Mutations in a minibinder designed against Clostridium prephenate dehydrogenase

The starting design was an 81-residue helical minibinder placed against a largely helical patch of prephenate dehydrogenase from Clostridium. All structures and binding outcomes below were computed, and none was measured.

Target sequence: MGDFKLKITVVGMGLIGGSLAMALRKLNPIKLYGIDIDEHVLEKATSMGIIDKGSTTFTEEMEDSDIILISIYPRGEVEFLNKYIDRIKRGAIVTDTTGLKDGFQEEIVKICSGMVDYIGGHPMVGKETNSFEHASLDMLKGGSYILTPSSSSKVENIMLLKSIAQEIGFTTIKVVDGNTHDKLITYTSHLPHVVAVAMMENDLATMCDGFTGGSFRDITRVARINEDLWSGLFMDNKGNLIKEIEKLQKNLEDIKSLLKNNDEEGLYKLLKKSRVRKEQQNEKNTSEASL

Starting binder sequence: SKKVKEMISLVEELLADKEIDLSSMYRRIRRLANKMSKEEAKEVISWFAKNPQVDKRHLLAFKIVSERLTYEETLDVISKN

Predicted complex (target, then binder):
Amino acid sequence: MGDFKLKITVVGMGLIGGSLAMALRKLNPIKLYGIDIDEHVLEKATSMGIIDKGSTTFTEEMEDSDIILISIYPRGEVEFLNKYIDRIKRGAIVTDTTGLKDGFQEEIVKICSGMVDYIGGHPMVGKETNSFEHASLDMLKGGSYILTPSSSSKVENIMLLKSIAQEIGFTTIKVVDGNTHDKLITYTSHLPHVVAVAMMENDLATMCDGFTGGSFRDITRVARINEDLWSGLFMDNKGNLIKEIEKLQKNLEDIKSLLKNNDEEGLYKLLKKSRVRKEQQNEKNTSEASL
Amino acid sequence: SKKVKEMISLVEELLADKEIDLSSMYRRIRRLANKMSKEEAKEVISWFAKNPQVDKRHLLAFKIVSERLTYEETLDVISKN
């Protein structure tokens, strides 16, 4: 590992922020500080040697941070930056872990403008790490890390965050703007949740015990939904989500029309096209994972 | 390209020799970068993106070469690699 002379503050020491702090510790930063409202979390992280010092507020030592990694709710991130931006060292990198960028990233960029270099982040953990109770280095390995720089972000800072993400265990690092990020996340995350929820609205859902197999369980898995979290996410992202729902409705209508018209050849071609596309997607994912 | 290979060699020398004169090395890197075509610079930036290092000297060398490209061009190469 190269010469790493950075001071880092992690804001929010929950599952994601705590796991990132554990991984960052192994890079031997000059200092690694933690901020959380829960003093027990800070005491545990300090006693485990993960962070050098914890606090419930932004302290004088943290003012010299080269990187501030924010892993709290988006409104809390905005409030934190409004409160402390004048105390953060000029030219520091501010990054985050939020799953949506539109609606918040522009506000954050405005706060950071002329002060710090904001580069949004979104760590996406690998499928093999399902335990919420075990923050660990293993939770991060094999996952993707999306970086969403602003138009004023410095390319060297983007490269630094990419390098850090790779060193802490992420195998796929993507750099996209926040709008493209949200469009892709809408398709790959929000839409599947909507589909799962919509399937559970079927009257037969209460009558299907004993009739279900792997395909039903896979498609409906995320219908075990946190309605407090996801109702907010859906509303915050409604423009993108409505568009993706409309695309799915059209594709479903096309399948229905083929059936209504007894067009078996058309249905065969559609199914083949879908299979080929999915096989190509799987081959790409396997190649990236084996690197 | 010979210039691409020479640049990669310079950056590897920079990282390997802790006693190196940094000012002199950065001047050599900048001089070579100024002679590179845009296509050659993109190839070097692609190499940086595939071989990331958490090292300030590595990042400064990357920045020097990236000055041959626009911001959008550099970002495009980084995101593809």

Binder Leu59 and Phe62, in helix 4, lay over target Val155, Glu156, Met159 and Leu160, while binder Lys63 formed a salt bridge with Glu156. In the preceding loop, Pro52 met target Ser163 and Gln166, and Val54 sat among target Phe4, Ser163, Ile164 and Glu167. Binder helix 5 added Tyr71, Thr74, Ile78 and Ser79 to the interface. Each mutant was built on, and compared with, the best design so far, called the template. All mutations were in the binder.

1. The Ser46Ala/Tyr71Trp mutant was predicted to bind more strongly than the starting design. Trp71 kept the tyrosine's contact with target Val155 and its hydrogen bond to the target Ser153 backbone, and its larger ring also reached target Ser150 and Ser151. This probably mattered more than the change at position 46, which had no stable target contact. Both mutations entered the template.

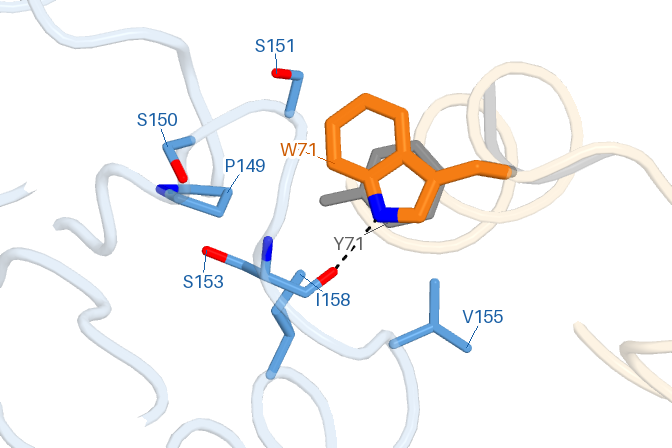
Tyr71Trp beside target Ser150, Ser151, Ser153 and Val155, with the old side chain in gray, the new one in orange and target residues in blue. The close-ups each come from a single predicted structure, whose polar contacts are dashed; a bond that most other predictions lack is treated as absent in the text.

2. With Ala49Ile and Trp71Phe, recognition of the target was expected to deteriorate. Ile49, in helix 3, made firmer contact with target Met159. Phe71 touched target Val155 and Ile158 but no longer Ser150 or Ser151, and its ring had no hydrogen-bond donor for Ser153. Losing hold of this target loop was a plausible cause.

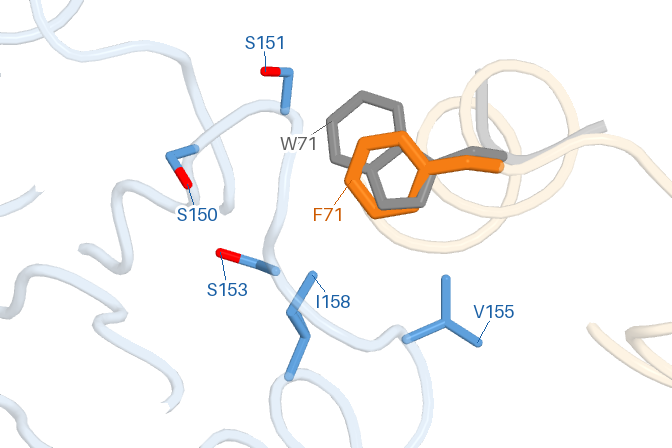
Trp71Phe with target Ser150, Ser151, Ser153, Val155 and Ile158.

3. Carrying Gln53Arg and Leu59Ile, the binder was modelled as binding more readily. Loop residue 53 kept its backbone hydrogen bond to target Ser163. Ile59 retained target Met159 and Leu160 and added Glu156, suggesting that a side chain branched nearer the backbone fitted this helix better. Neither mutation was tested alone, and both were carried forward.

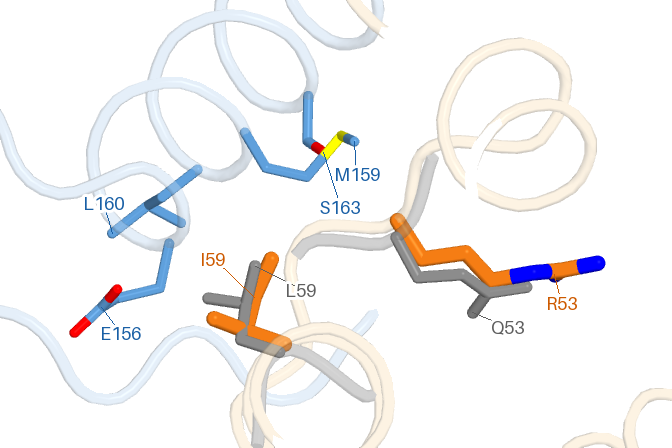
Leu59Ile and Gln53Arg with target Glu156, Met159, Leu160 and Ser163.

4. The Pro52Leu/Arg53Gln mutant was predicted to bind far more weakly than the template. Leu52 added target Met159 and Lys162 to the proline's contacts, but residue 53 lost its backbone hydrogen bond to target Ser163. Gln53 had made that bond earlier, so replacing the rigid proline may have disturbed the loop.

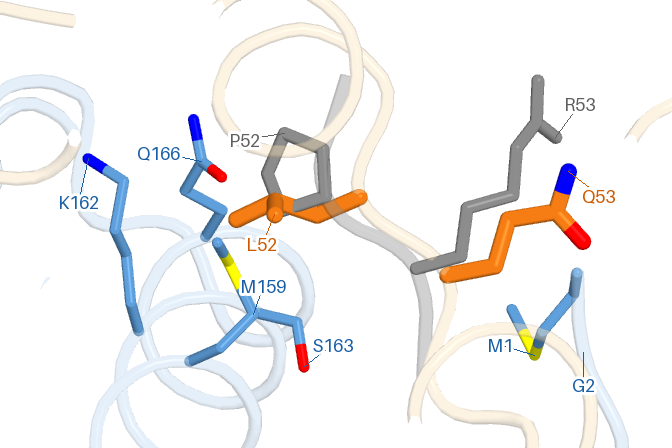
Pro52Leu and Arg53Gln near target Met159, Lys162, Ser163 and Gln166.

5. With Phe48Tyr and Ala49Arg, computed recognition declined. Both helix 3 positions only grazed the target around Met159, before and after, so the new polar groups found no firm partner. Elsewhere, binder Asp55 gained a hydrogen bond to the target Asp3 backbone, while binder Arg53 lost its bond to target Ser163, possibly an unfavorable exchange.

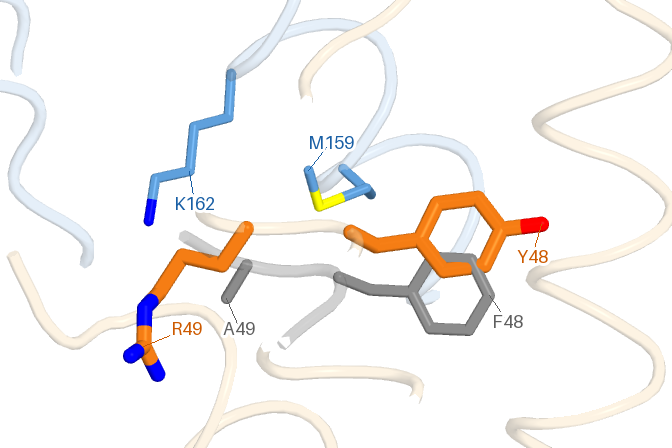
Ala49Arg and Phe48Tyr beside target Met159 and Lys162.

6. Given Phe62Tyr and Lys63Arg, the binder was predicted to bind much less readily. Tyr62 kept the ring's contacts and added a hydrogen bond to the target Val155 backbone. Arg63 stayed against target Glu156 but without the salt bridge. Burying a hydroxyl may have cost more than the new bond returned, although the two effects were not separated.

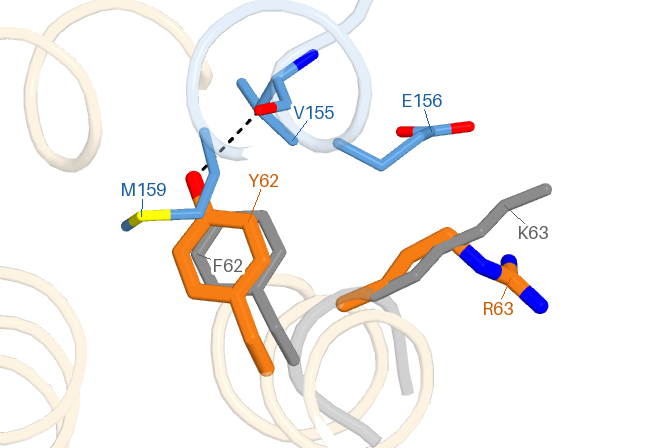
Phe62Tyr and Lys63Arg with target Val155, Glu156 and Met159.

7. The Asp55Asn/Leu75Val mutant showed stronger predicted binding than the template. In the loop, Asp55 had no stable contact, whereas Asn55 brushed target Gly2, Asp3 and Phe4. In helix 5, Val75 gave up the leucine's packing against target Pro149 and Val175. Binder Ile59 now reached target Phe4. That contact, or removing a negative charge near target Asp3, may have helped. Both mutations joined the template.

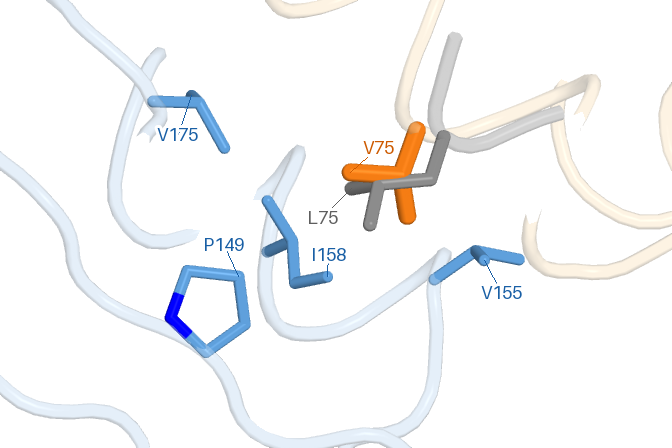
Leu75Val with target Pro149, Val155, Ile158 and Val175.

8. With Pro52Tyr and Trp71His, recognition was expected to fall sharply. His71 kept the hydrogen bond to target Ser153, losing only the Ser150 contact. Tyr52 exchanged target Gln166 for Met159. Binder Arg53 lost its bond to target Ser163, and binder Lys56 and Ile59 left target Phe4. As in mutant 4, this suggested a displaced binder loop.

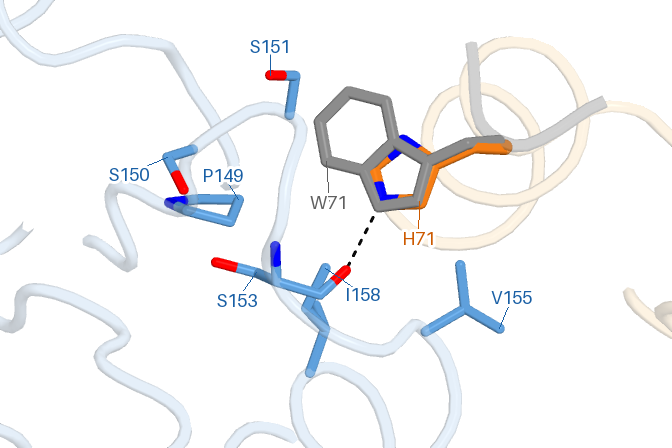
Trp71His beside target Ser150, Ser151, Ser153 and Val155.

9. Bearing Lys63Ser and Asn81Ser, the binder bound less readily in the model. In this template Lys63 rested on target Glu156 without a salt bridge, and the short serine scarcely reached it. Binder Ile59 also lost target Phe4. Terminal residue 81 remained marginal to the interface, so lost packing at position 63 seemed the likelier cause.

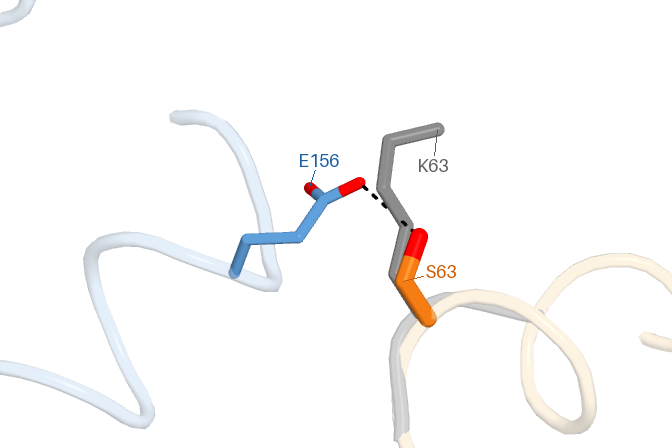
Lys63Ser next to target Glu156.

10. The Phe48Tyr/Phe62Leu mutant was predicted to bind far more weakly. Tyr48 settled against target Met159 and hydrogen-bonded to target Ser163. Leu62 kept target Met159 but lost Val155 and Glu156, and binder Lys56 and Ile59 came off target Phe4. Leucine apparently could not cover the surface spanned by the flat ring.

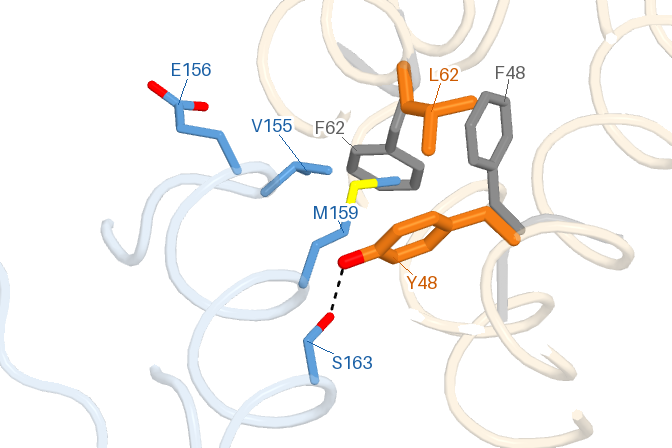
Phe62Leu and Phe48Tyr with target Val155, Glu156, Met159 and Ser163.

11. With Phe48Ile and Phe62Pro, modelled recognition deteriorated greatly. Each new side chain contacted only target Met159, so position 62 again lost target Val155 and Glu156. Proline may also have strained helix 4. A new salt bridge between binder Lys18 and target Asp3 did not compensate.

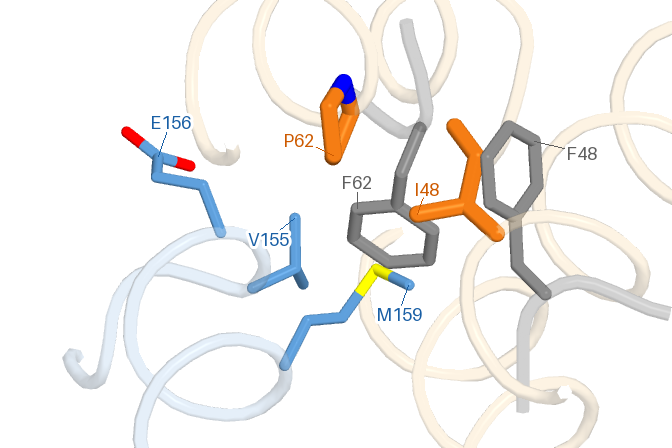
Phe62Pro and Phe48Ile with target Val155, Glu156 and Met159.

12. Carrying Lys56Arg and Phe62Leu, the binder was expected to bind much less readily. Arg56, in helix 4, stayed on target Phe4 and gained a backbone hydrogen bond to target Asp3, while Leu62 again held only target Met159. Leucine had now fared poorly with two different partner mutations, which strengthened the case for phenylalanine.

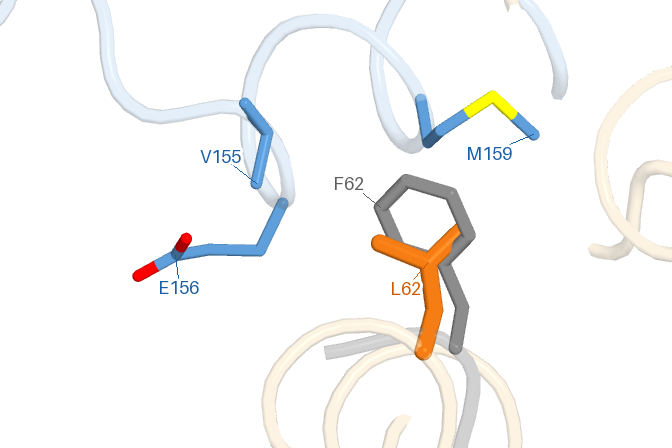
Phe62Leu beside target Val155, Glu156 and Met159.

13. The Phe62Tyr/Ser66Asp mutant had far weaker computed binding than the template. Tyr62 again hydrogen-bonded to the target Val155 backbone, and binder Ile59 lost target Glu156. Asp66, one helical turn along, only skimmed target Val155, as serine had. The result echoed mutant 6 in implicating the hydroxyl, though a charge beside valine could also have contributed.

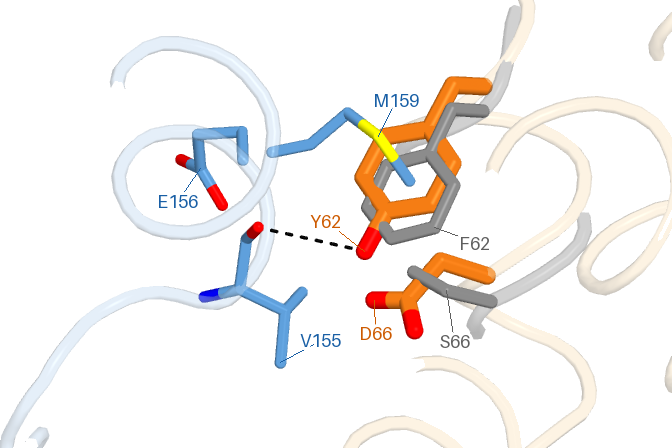
Phe62Tyr and Ser66Asp with target Val155, Glu156 and Met159.

14. With Val54Ser and Thr74Tyr, recognition was predicted to worsen greatly. Ser54 kept target Phe4 and hydrogen-bonded to target Glu167, but lost the valine's contacts with target Met1, Ser163 and Ile164 and its backbone bond to Gly2. In helix 5, Tyr74 gained target Ile158 and a hydrogen bond to the Val155 backbone, while binder Ile78 left target Met159. The new polar bonds seemed a poor substitute for the lost hydrophobic packing.

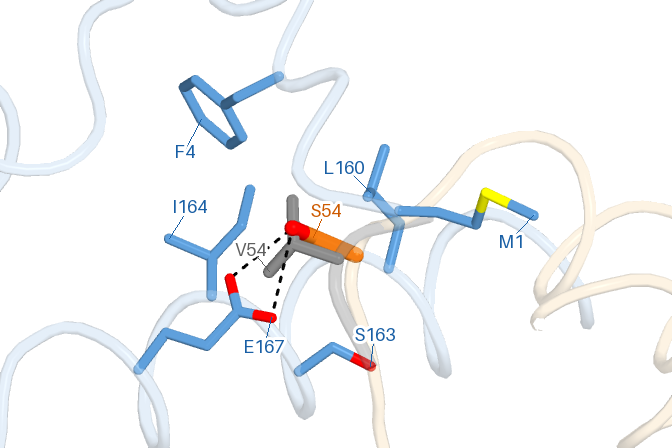
Val54Ser among target Met1, Phe4, Ser163, Ile164 and Glu167.

15. Given Pro52Phe and Lys63Tyr, the binder was modelled as binding far less readily. Tyr63 lay against target Glu156, as lysine had. Phe52 shifted from target Gln166 to Met159, and binder Arg53, Lys56 and Ile59 lost the same contacts as in mutant 8, again suggesting that a bulky residue displaced the loop.

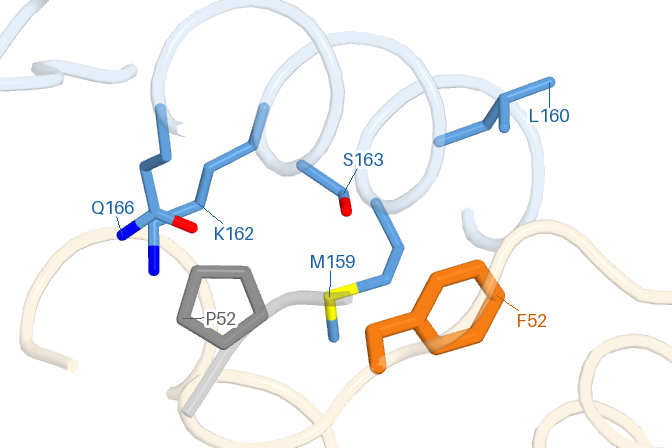
Pro52Phe with target Met159, Ser163 and Gln166.

16. The Lys56Pro/Trp71His mutant was predicted to bind about on par with the template, which was left unchanged. Pro56 kept target Phe4 and added Asp3, and its place at the start of helix 4 is one where proline is often tolerated. His71 lost target Ser150 but preserved the Ser153 hydrogen bond. This pointed to Pro52Tyr as the main liability in mutant 8.

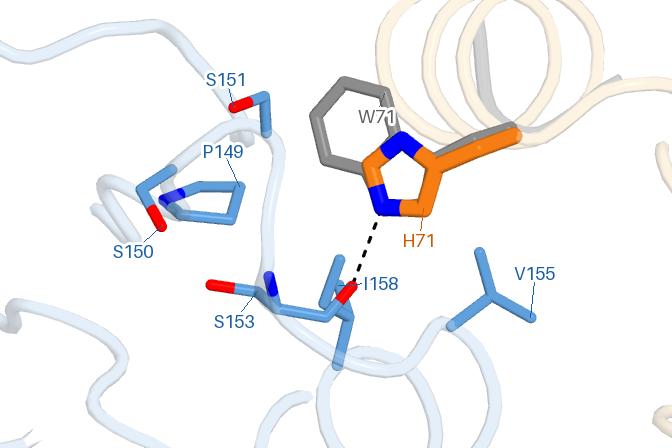
Trp71His with target Ser150, Ser151, Ser153 and Val155.

17. With Phe48Arg and Pro52Trp, expected recognition dropped steeply. Arg48, like phenylalanine, made only glancing contact with target Met159. Trp52 reached target Met159 and Leu160 but left Gln166. Binder Arg53 lost its bond to target Ser163, and binder Val54 lost target Ser163 and Ile164, consistent with another disturbance of the loop.

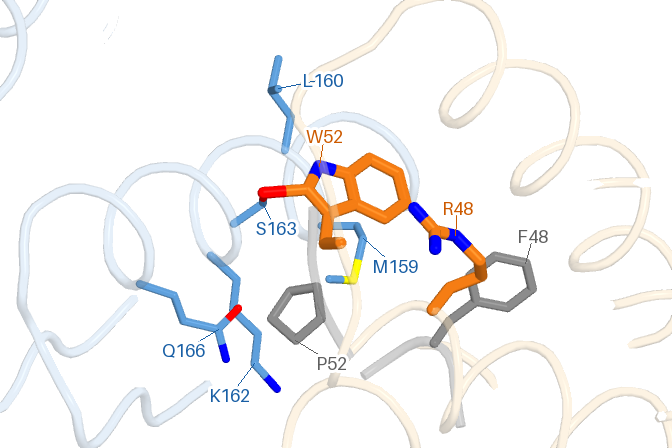
Pro52Trp and Phe48Arg with target Met159, Leu160, Ser163 and Gln166.

The best design was mutant 7, which carried Ser46Ala, Gln53Arg, Asp55Asn, Leu59Ile, Tyr71Trp and Leu75Val. It was predicted to bind far better than the starting design, and its interface was modelled with confidence.

Final binder sequence: SKKVKEMISLVEELLADKEIDLSSMYRRIRRLANKMSKEEAKEVIAWFAKNPRVNKRHILAFKIVSERLTWEETVDVISKN

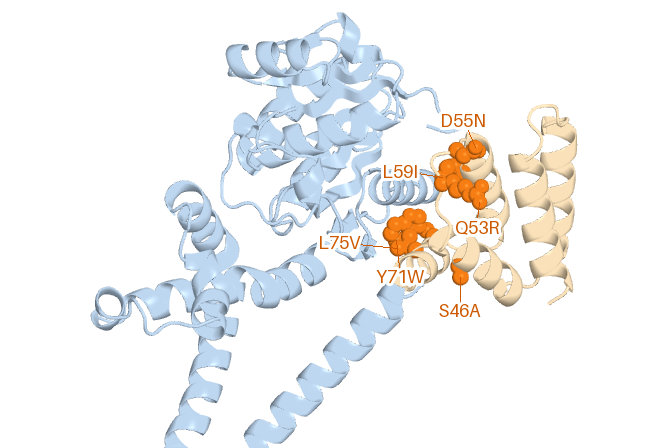
The final complex, with the target in pale blue, the binder in pale orange and side chains that differ from the start as orange spheres.

Overall, the predictions favored a closely fitted nonpolar center on the binder: Val54 against target Phe4 and Ile164, Ile59 linking target Phe4 to Met159 and Leu160, and Phe62 across target Val155, Glu156 and Met159. They favored Pro52, probably because it positioned the backbone of binder residue 53 to bond with target Ser163. At binder position 71 they favored a ring that could both touch target Ser151 and donate a hydrogen bond to Ser153, as tryptophan and histidine did. More tentatively, they favored a long side chain at binder position 63 against target Glu156, and a neutral one at 55 near target Asp3.

The mutations came in pairs, so these assignments remained inferences. The predictions argued most consistently against bulky residues at position 52 and against removing the ring or adding a hydroxyl at position 62. One mutant also argued against serine at 54 combined with tyrosine at 74. Extra hydrogen bonds did not rescue predicted binding when the central packing was lost.